Reading a two-helix grip on TonB, one mutation at a time

The target is the protein TonB from Catenovulum agarivorans, possibly a single domain of it. TonB proteins pass energy from the inner membrane to transporters in the outer membrane of bacteria.

Target sequence: MKIFVLLLTSTLSFASLTANAKVYLASELTADVQPIVRVAPRYPAKAARNGVIGHVALKFVINEYGAVTNVEVTESMPEGVFDREAIKAVSKWKYKPAIIDGAPVKVMQETRLDFSLGK

The binder is a minibinder of 64 residues.

Starting design: SDEIDELQYRIGEVLQEIHAMDMTDEQEKLSDRAISMLQNAQNVDELKETLEFAESVLEEVESN

A model of the two together, with the target as the first chain:
């Protein structure tokens, strides 16, 4: 009887870990998000040859380890031209973990990558 | 730690410089390996190894 009760309390401890999965907005942080690595995207060869310029807007989550996850294109112009290279670059980015009340948290971030040929 | 932060920022600078240049597909795979090493590094020694590797990739890309 008592051993079964102790096992049930152990399972509640696991549930508490899942409750820490809140994703904060960057506006909810008291400190700025600090990038470590923001590599530039490659310019698509066909777009470069044809003089095509544009942009990609993305949202993503910086996880508790500072890695980028959940990368999603929210707007692109021209559609589908720069998306792959933008996603590849953002997926390689790394940040310092954001801390709230002494614990690392997930942060949702938005960015826009511009593609121009004159830099 | 300050040394960890310094190594991470230095590796990030090297990777950003690599990505500012034209890479072959093979060189991009080497750069991706360096990024994976950075993401997986757990101590100063692993970060030093990552920096050495990233610098070797930079030298290769500069010699194109």

Structures and effects on binding are all computed here; none of them has been measured in an experiment.

The starting design lays two helices against a target surface built mostly from loops. One part of that surface runs from Ile36 to Arg42 and mixes nonpolar side chains with exposed backbone. The other, around Lys88 to Lys96, is rich in positive charge. On helix 1 of the binder, Gln8 packs against target Ile36, Leu15 against Val37 and His19 against Val39, while Asp5 forms a salt bridge with Lys96. The side chains of Gln16 and His19 also hydrogen-bond to the target backbone, at Arg38 and Ala40. On helix 2, Asp25, Glu28 and Asp32 pair with target Arg42 and nearby lysines, and Ile35 and Leu38 lie along Lys92 and Lys94. Each mutant below is compared with the parent, meaning the best design so far, and a mutation is carried forward only if it replaces that parent.

Q: Thinking about Gln16Lys together with Glu28Asp for the binder. Worth it? In the parent, Gln16 on helix 1 packs on target Arg38 and its side chain hydrogen-bonds to that residue's backbone. Glu28 on helix 2 forms salt bridges with Arg42, Lys88 and Lys92.

A: Probably not; binding is predicted to fall a long way, and the parent stays. No reliable pose emerges for the mutant, so its new contacts are unknown. Lys16 may add unwelcome positive charge beside Arg38, but the two mutations can't be separated.

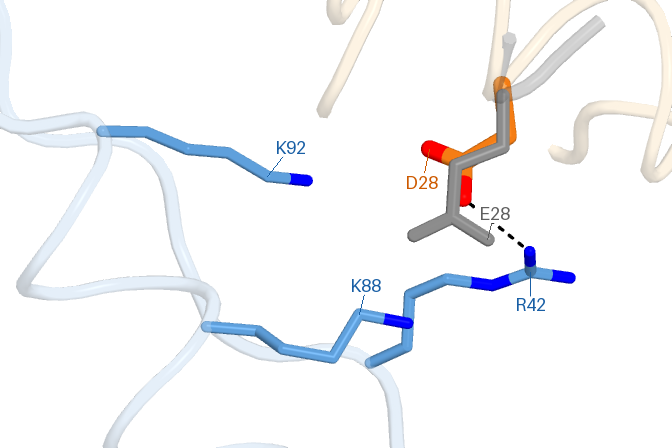
Close-up of Glu28Asp, with the old side chain in gray, the new one in orange and target residues Arg42, Lys88 and Lys92 in blue. Only one of the repeated predictions is pictured each time, with dashes for its possible hydrogen bonds; the discussion ignores those that don't recur across predictions.

Q: Would the Leu15Trp, Asp32Trp mutant be preferred over the parent for engaging the target? Leu15 on helix 1 packs on target Val37, and Asp32 on helix 2 forms a salt bridge with Lys92.

A: No, the parent is predicted to bind far better, and it stays. The mutant has no dependable modelled pose. A likely factor is that Trp32 gives up a negative charge facing a lysine, though the bulkier Trp15 may matter just as much.

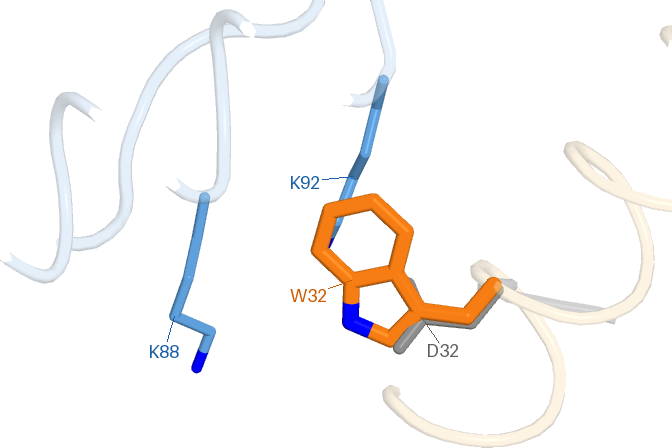
Close-up of Asp32Trp laid onto the parent's pose, with target residues Lys88 and Lys92.

Q: What would you expect if Gln8Asn and Tyr9Lys were applied to the binder and then tested against the target? Both sit on helix 1. Gln8 packs on target Ile36, and Tyr9 only grazes it.

A: Expect weaker binding, by a plain margin in the prediction; the parent stays. Asn8 still packs on Ile36, but Lys9 finds no lasting partner. Elsewhere the binder gains hydrogen bonds from Leu38 and Gln39 to the Lys92 side of the site, and loses contacts of Gln16, His19 and Met23 with Arg38, Ala40 and Arg42. Perhaps a charged Lys9 suits nonpolar Ile36 poorly.

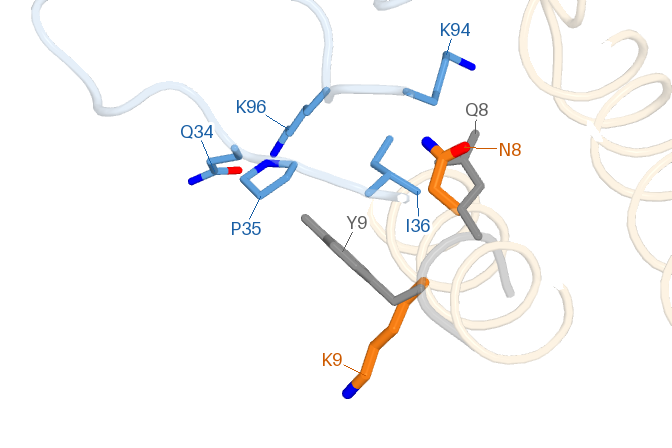
Close-up of Gln8Asn and Tyr9Lys, with target residues Gln34, Pro35, Ile36, Lys94 and Lys96.

Q: Does Gln39Ala do anything to binding at all? Gln39 sits on helix 2 and makes only slight contact with target Lys92 and Trp93.

A: Yes, it is predicted to strengthen it plainly, and this mutant becomes the parent. Ala39 makes a slight contact with Lys94 instead, and the binder's Met23 now packs on Arg42. Gln39 had little to lose, but these small changes don't fully explain the gain.

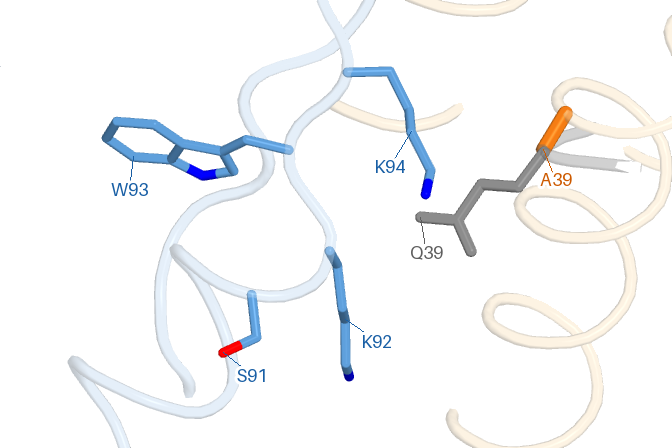
Close-up of Gln39Ala, with target residues Ser91, Lys92, Trp93 and Lys94.

Q: Is this binder a worse binder after Asp25Leu and Asp32Trp than the parent is? Both residues are on helix 2, where Asp25 forms a salt bridge with target Arg42 and Asp32 forms one with Lys92.

A: Yes, it is predicted to bind far worse, and the parent stays. The model gives no trustworthy pose. Both mutations remove a negative charge that faces a positive one, which probably hurts, but the pair doesn't show how the loss is shared.

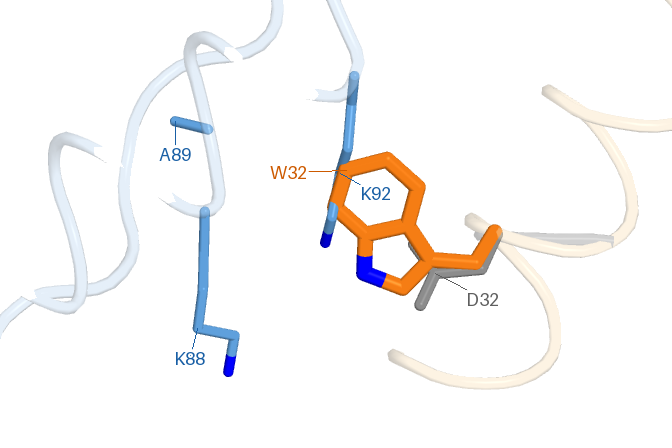
Close-up of Asp32Trp laid onto the parent's pose, with target residues Lys88, Ala89 and Lys92.

Q: Thinking about Asp5Glu with Glu28Asp for the binder. Worth it? Asp5 on helix 1 forms a salt bridge with target Lys96. Glu28 on helix 2 pairs with Arg42, Lys88 and Lys92, though it also lies near the target's own negative Glu85.

A: Probably not; a large drop in binding is predicted, and the parent stays. Again the pose is too uncertain to read. Both mutations keep the charge and change only side-chain length, so length may matter at one site or both.

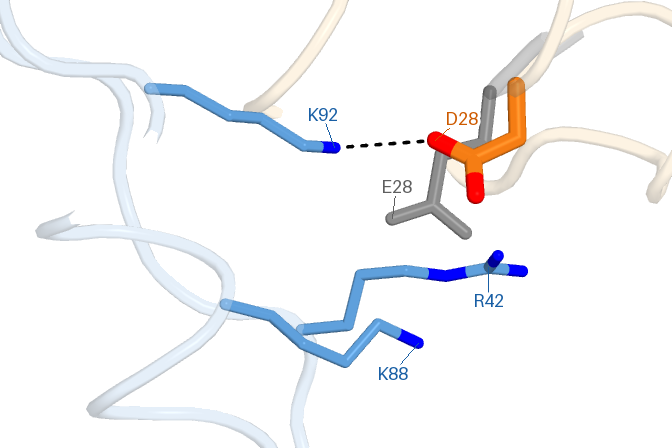
Close-up of Glu28Asp, with target residues Arg42, Lys88 and Lys92.

Q: Would the Asp25Val mutant be preferred over the parent for engaging the target? Asp25, near the start of helix 2, forms a salt bridge with target Arg42.

A: No, the parent is predicted to bind far better, and it stays. No confident placement is found for the mutant. This mutation stands alone, so the drop belongs to it. The likely reason is that Val25 has no charge to offer Arg42.

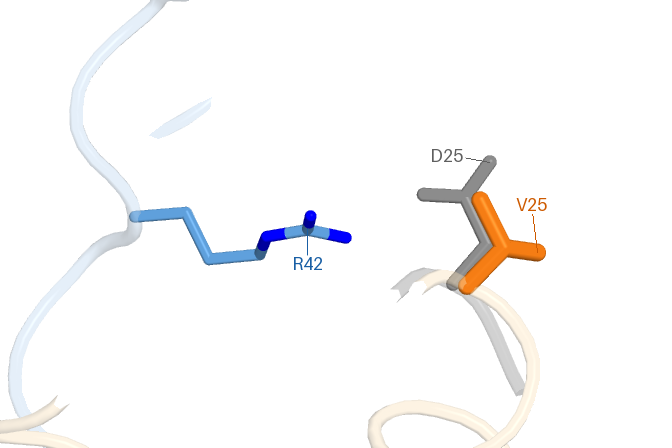
Close-up of Asp25Val laid onto the parent's pose, with target residue Arg42.

Q: What would you expect if Gly12Ala were applied to the binder and then tested against the target? Gly12 is on helix 1, where it lightly touches target Ile36 and Val37.

A: Expect much weaker binding, according to the prediction; the parent stays. The mutant's pose can't be trusted, so the contacts don't explain the result. One possibility is that the helix lies too close to the target here for even one added methyl group.

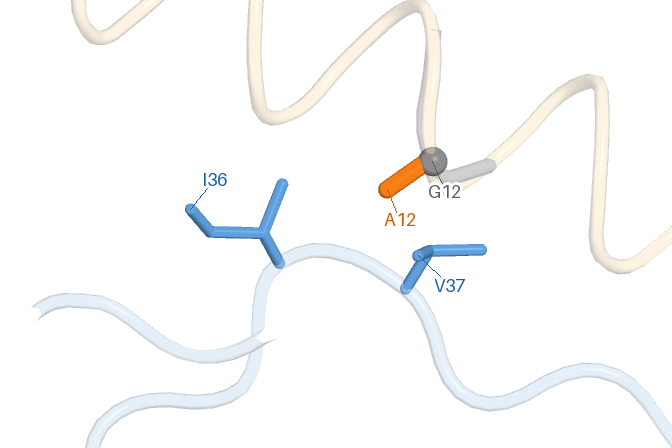
Close-up of Gly12Ala laid onto the parent's pose, with target residues Ile36 and Val37.

Q: Does Ile35Phe combined with Gln42Lys do anything to binding at all? Ile35 on helix 2 packs on target Lys92, while Gln42, in the loop after that helix, has no lasting contact.

A: Yes, the pair is predicted to strengthen it plainly, and this mutant becomes the parent. Phe35 packs on both Val39 and Lys92, and Lys42 packs on Tyr65. His19 gains a backbone hydrogen bond to Arg42, while Leu15 and Gln16 lose some packing on the loop. The larger, aromatic Phe35 probably covers more nonpolar surface, but the credit can't be divided.

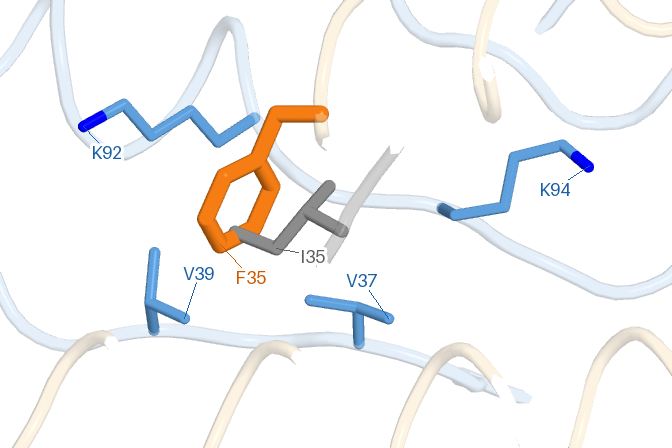
Close-up of Ile35Phe, with target residues Val37, Val39, Lys92 and Lys94.

Q: Is this binder a worse binder after His19Tyr than the parent is? His19, on helix 1, packs on target Val39. Its side chain hydrogen-bonds to the backbone of Ala40, and its own backbone hydrogen-bonds to Arg42.

A: Yes, it is predicted to bind far worse, and the parent stays. No clear pose is modelled. Tyr19 is also aromatic and polar, so its greater size may be what this crowded spot can't take.

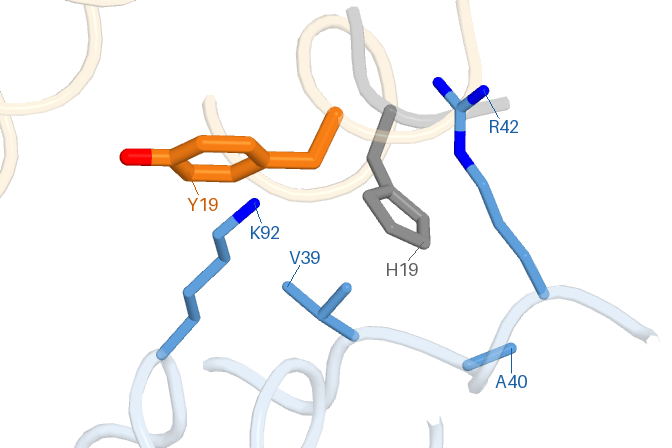
Close-up of His19Tyr, with target residues Val39, Ala40, Arg42 and Lys92.

Q: Thinking about Gln8Ser with Leu38Phe for the binder. Worth it? Gln8 on helix 1 packs on target Ile36, and Leu38 on helix 2 packs on Lys94.

A: Probably, yes. A plain gain in binding is predicted, and this mutant becomes the parent. Ser8 keeps only a faint touch on Ile36, while Phe38 packs on Ile36, Val37 and Lys94 and its backbone hydrogen-bonds to Lys94. The broad nonpolar ring of Phe38 is the likelier source of the gain, though the pair was tried only together.

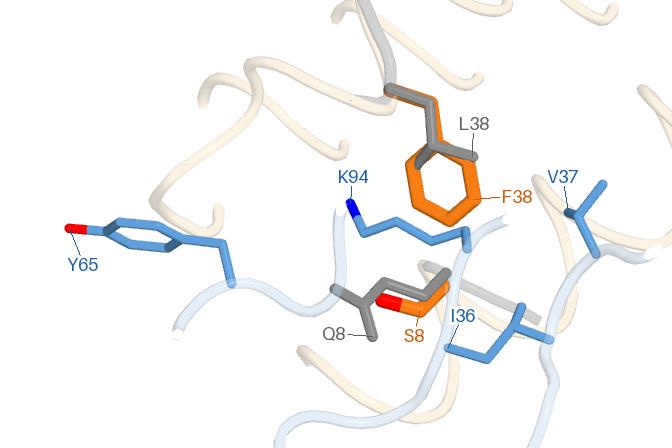
Close-up of Leu38Phe and Gln8Ser, with target residues Ile36, Val37, Tyr65 and Lys94.

Q: Would the Phe38Asp mutant be preferred over the parent for engaging the target? Phe38 now packs on target Ile36, Val37 and Lys94, with a backbone hydrogen bond to Lys94.

A: No, the parent is predicted to bind far better, and it stays. The mutant has no pose worth reading. Asp38 might have paired with Lys94, but a small charged side chain probably can't replace an aromatic ring against Ile36 and Val37.

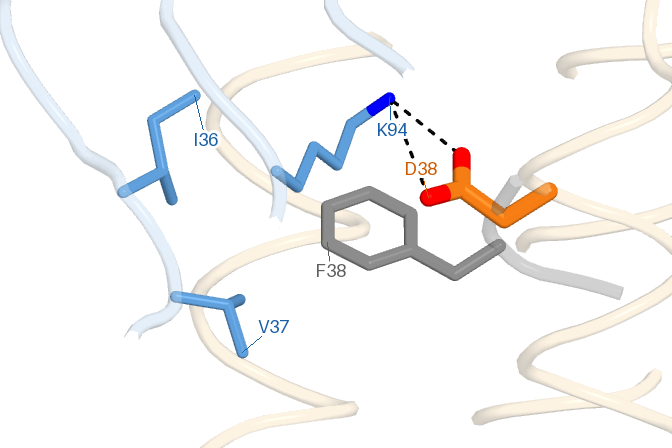
Close-up of Phe38Asp, with target residues Ile36, Val37 and Lys94.

Q: What would you expect if Asp5Gln and Asp32His were applied to the binder and then tested against the target? Asp5 on helix 1 forms a salt bridge with target Lys96, and Asp32 on helix 2 forms one with Lys92.

A: Expect much weaker binding, as predicted; the parent stays. The modelled pose is not reliable. Each mutation removes a negative charge from beside a lysine, a plausible cause, but the two losses come as one result.

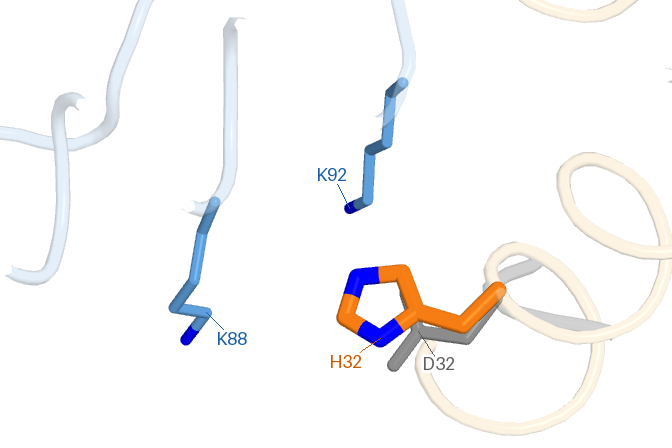
Close-up of Asp32His laid onto the parent's pose, with target residues Lys88 and Lys92.

Q: Does Gln16Arg do anything to binding at all? Gln16 on helix 1 packs on target Val37, and its side chain hydrogen-bonds to the backbone of Arg38.

A: Not really; it is predicted to be neutral, and the parent stays. Arg16 still packs on Val37, and its side chain hydrogen-bonds to the backbone of Ile36 instead. One polar contact seems to stand in for another.

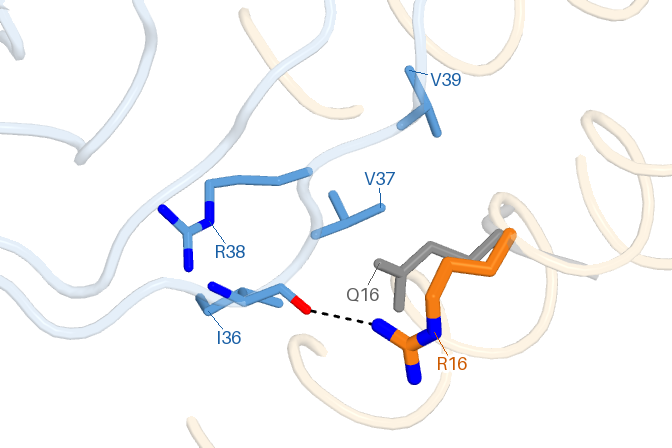
Close-up of Gln16Arg, with target residues Ile36, Val37, Arg38 and Val39.

Q: Is this binder a worse binder after Tyr9Phe and Phe38Gln than the parent is? Tyr9 on helix 1 now packs on target Ile36. Phe38 on helix 2 packs on Ile36, Val37 and Lys94, and its backbone hydrogen-bonds to Lys94.

A: Yes, it is predicted to bind far worse, and the parent stays. No firm pose is available. Gln38 is polar and lacks the ring, so it probably covers the nonpolar patch poorly, but a share from Tyr9Phe can't be ruled out.

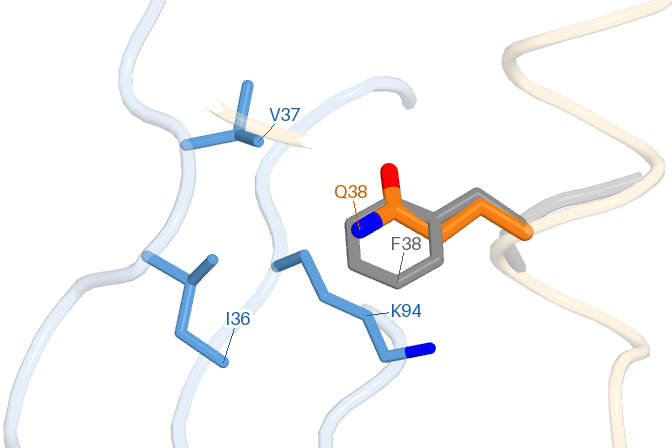
Close-up of Phe38Gln laid onto the parent's pose, with target residues Ile36, Val37 and Lys94.

Q: Thinking about Asp32Glu for the binder. Worth it? Asp32 on helix 2 forms a salt bridge with target Lys92.

A: Not for binding; no real change is predicted, and the parent stays. Glu32 only brushes Lys92, and the salt bridge is no longer seen. Keeping a negative charge near the lysine may be enough.

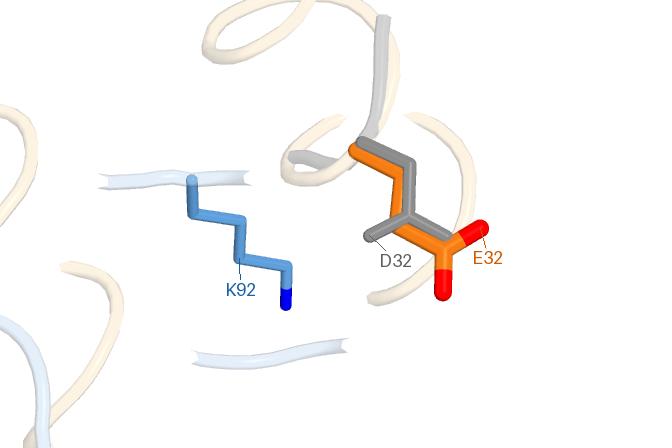
Close-up of Asp32Glu, with target residue Lys92.

The best design overall is therefore the parent carrying Gln39Ala, Ile35Phe, Gln42Lys, Gln8Ser and Leu38Phe. It is predicted to bind far better than the starting design.

Final design: SDEIDELSYRIGEVLQEIHAMDMTDEQEKLSDRAFSMFANAKNVDELKETLEFAESVLEEVESN

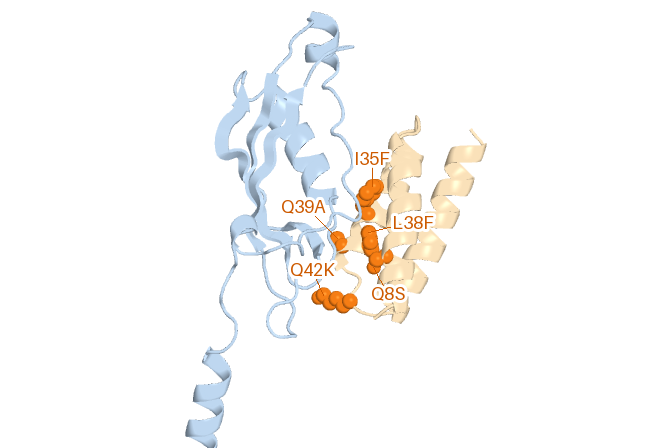
The whole final complex, with the target in pale blue, the binder in pale orange and the side chains that differ from the start as orange spheres.

What does this target want from a binder? The predictions favor nonpolar, aromatic cover over the Ile36 to Val39 loop and the neighboring lysines. Phe38 is central to it: Asp there is predicted to be very costly, and Gln fares no better in a pair. Phe35 looks useful too, though it arrived together with Lys42.

They also favor negative charge facing the target's basic residues. Asp25 should not become Val. At position 32, Asp and Glu are predicted to serve equally well, while Trp and His appear only in pairs that fail badly. Asp5 and Glu28 are best left alone, since even charge-preserving swaps fall steeply when made together, but neither has been tested by itself.

On helix 1, keep Gly12 small and keep His19, whose replacement by Tyr is predicted to be costly. Position 16 accepts Gln or Arg as a polar partner for the loop backbone; Lys there is unresolved. Tyr9 is safest unchanged, and Ser is acceptable at position 8 alongside Phe38. Position 39 needs nothing larger than Ala. Above all, avoid removing negative charge near Arg42 and placing polar or charged groups against Ile36 and Val37.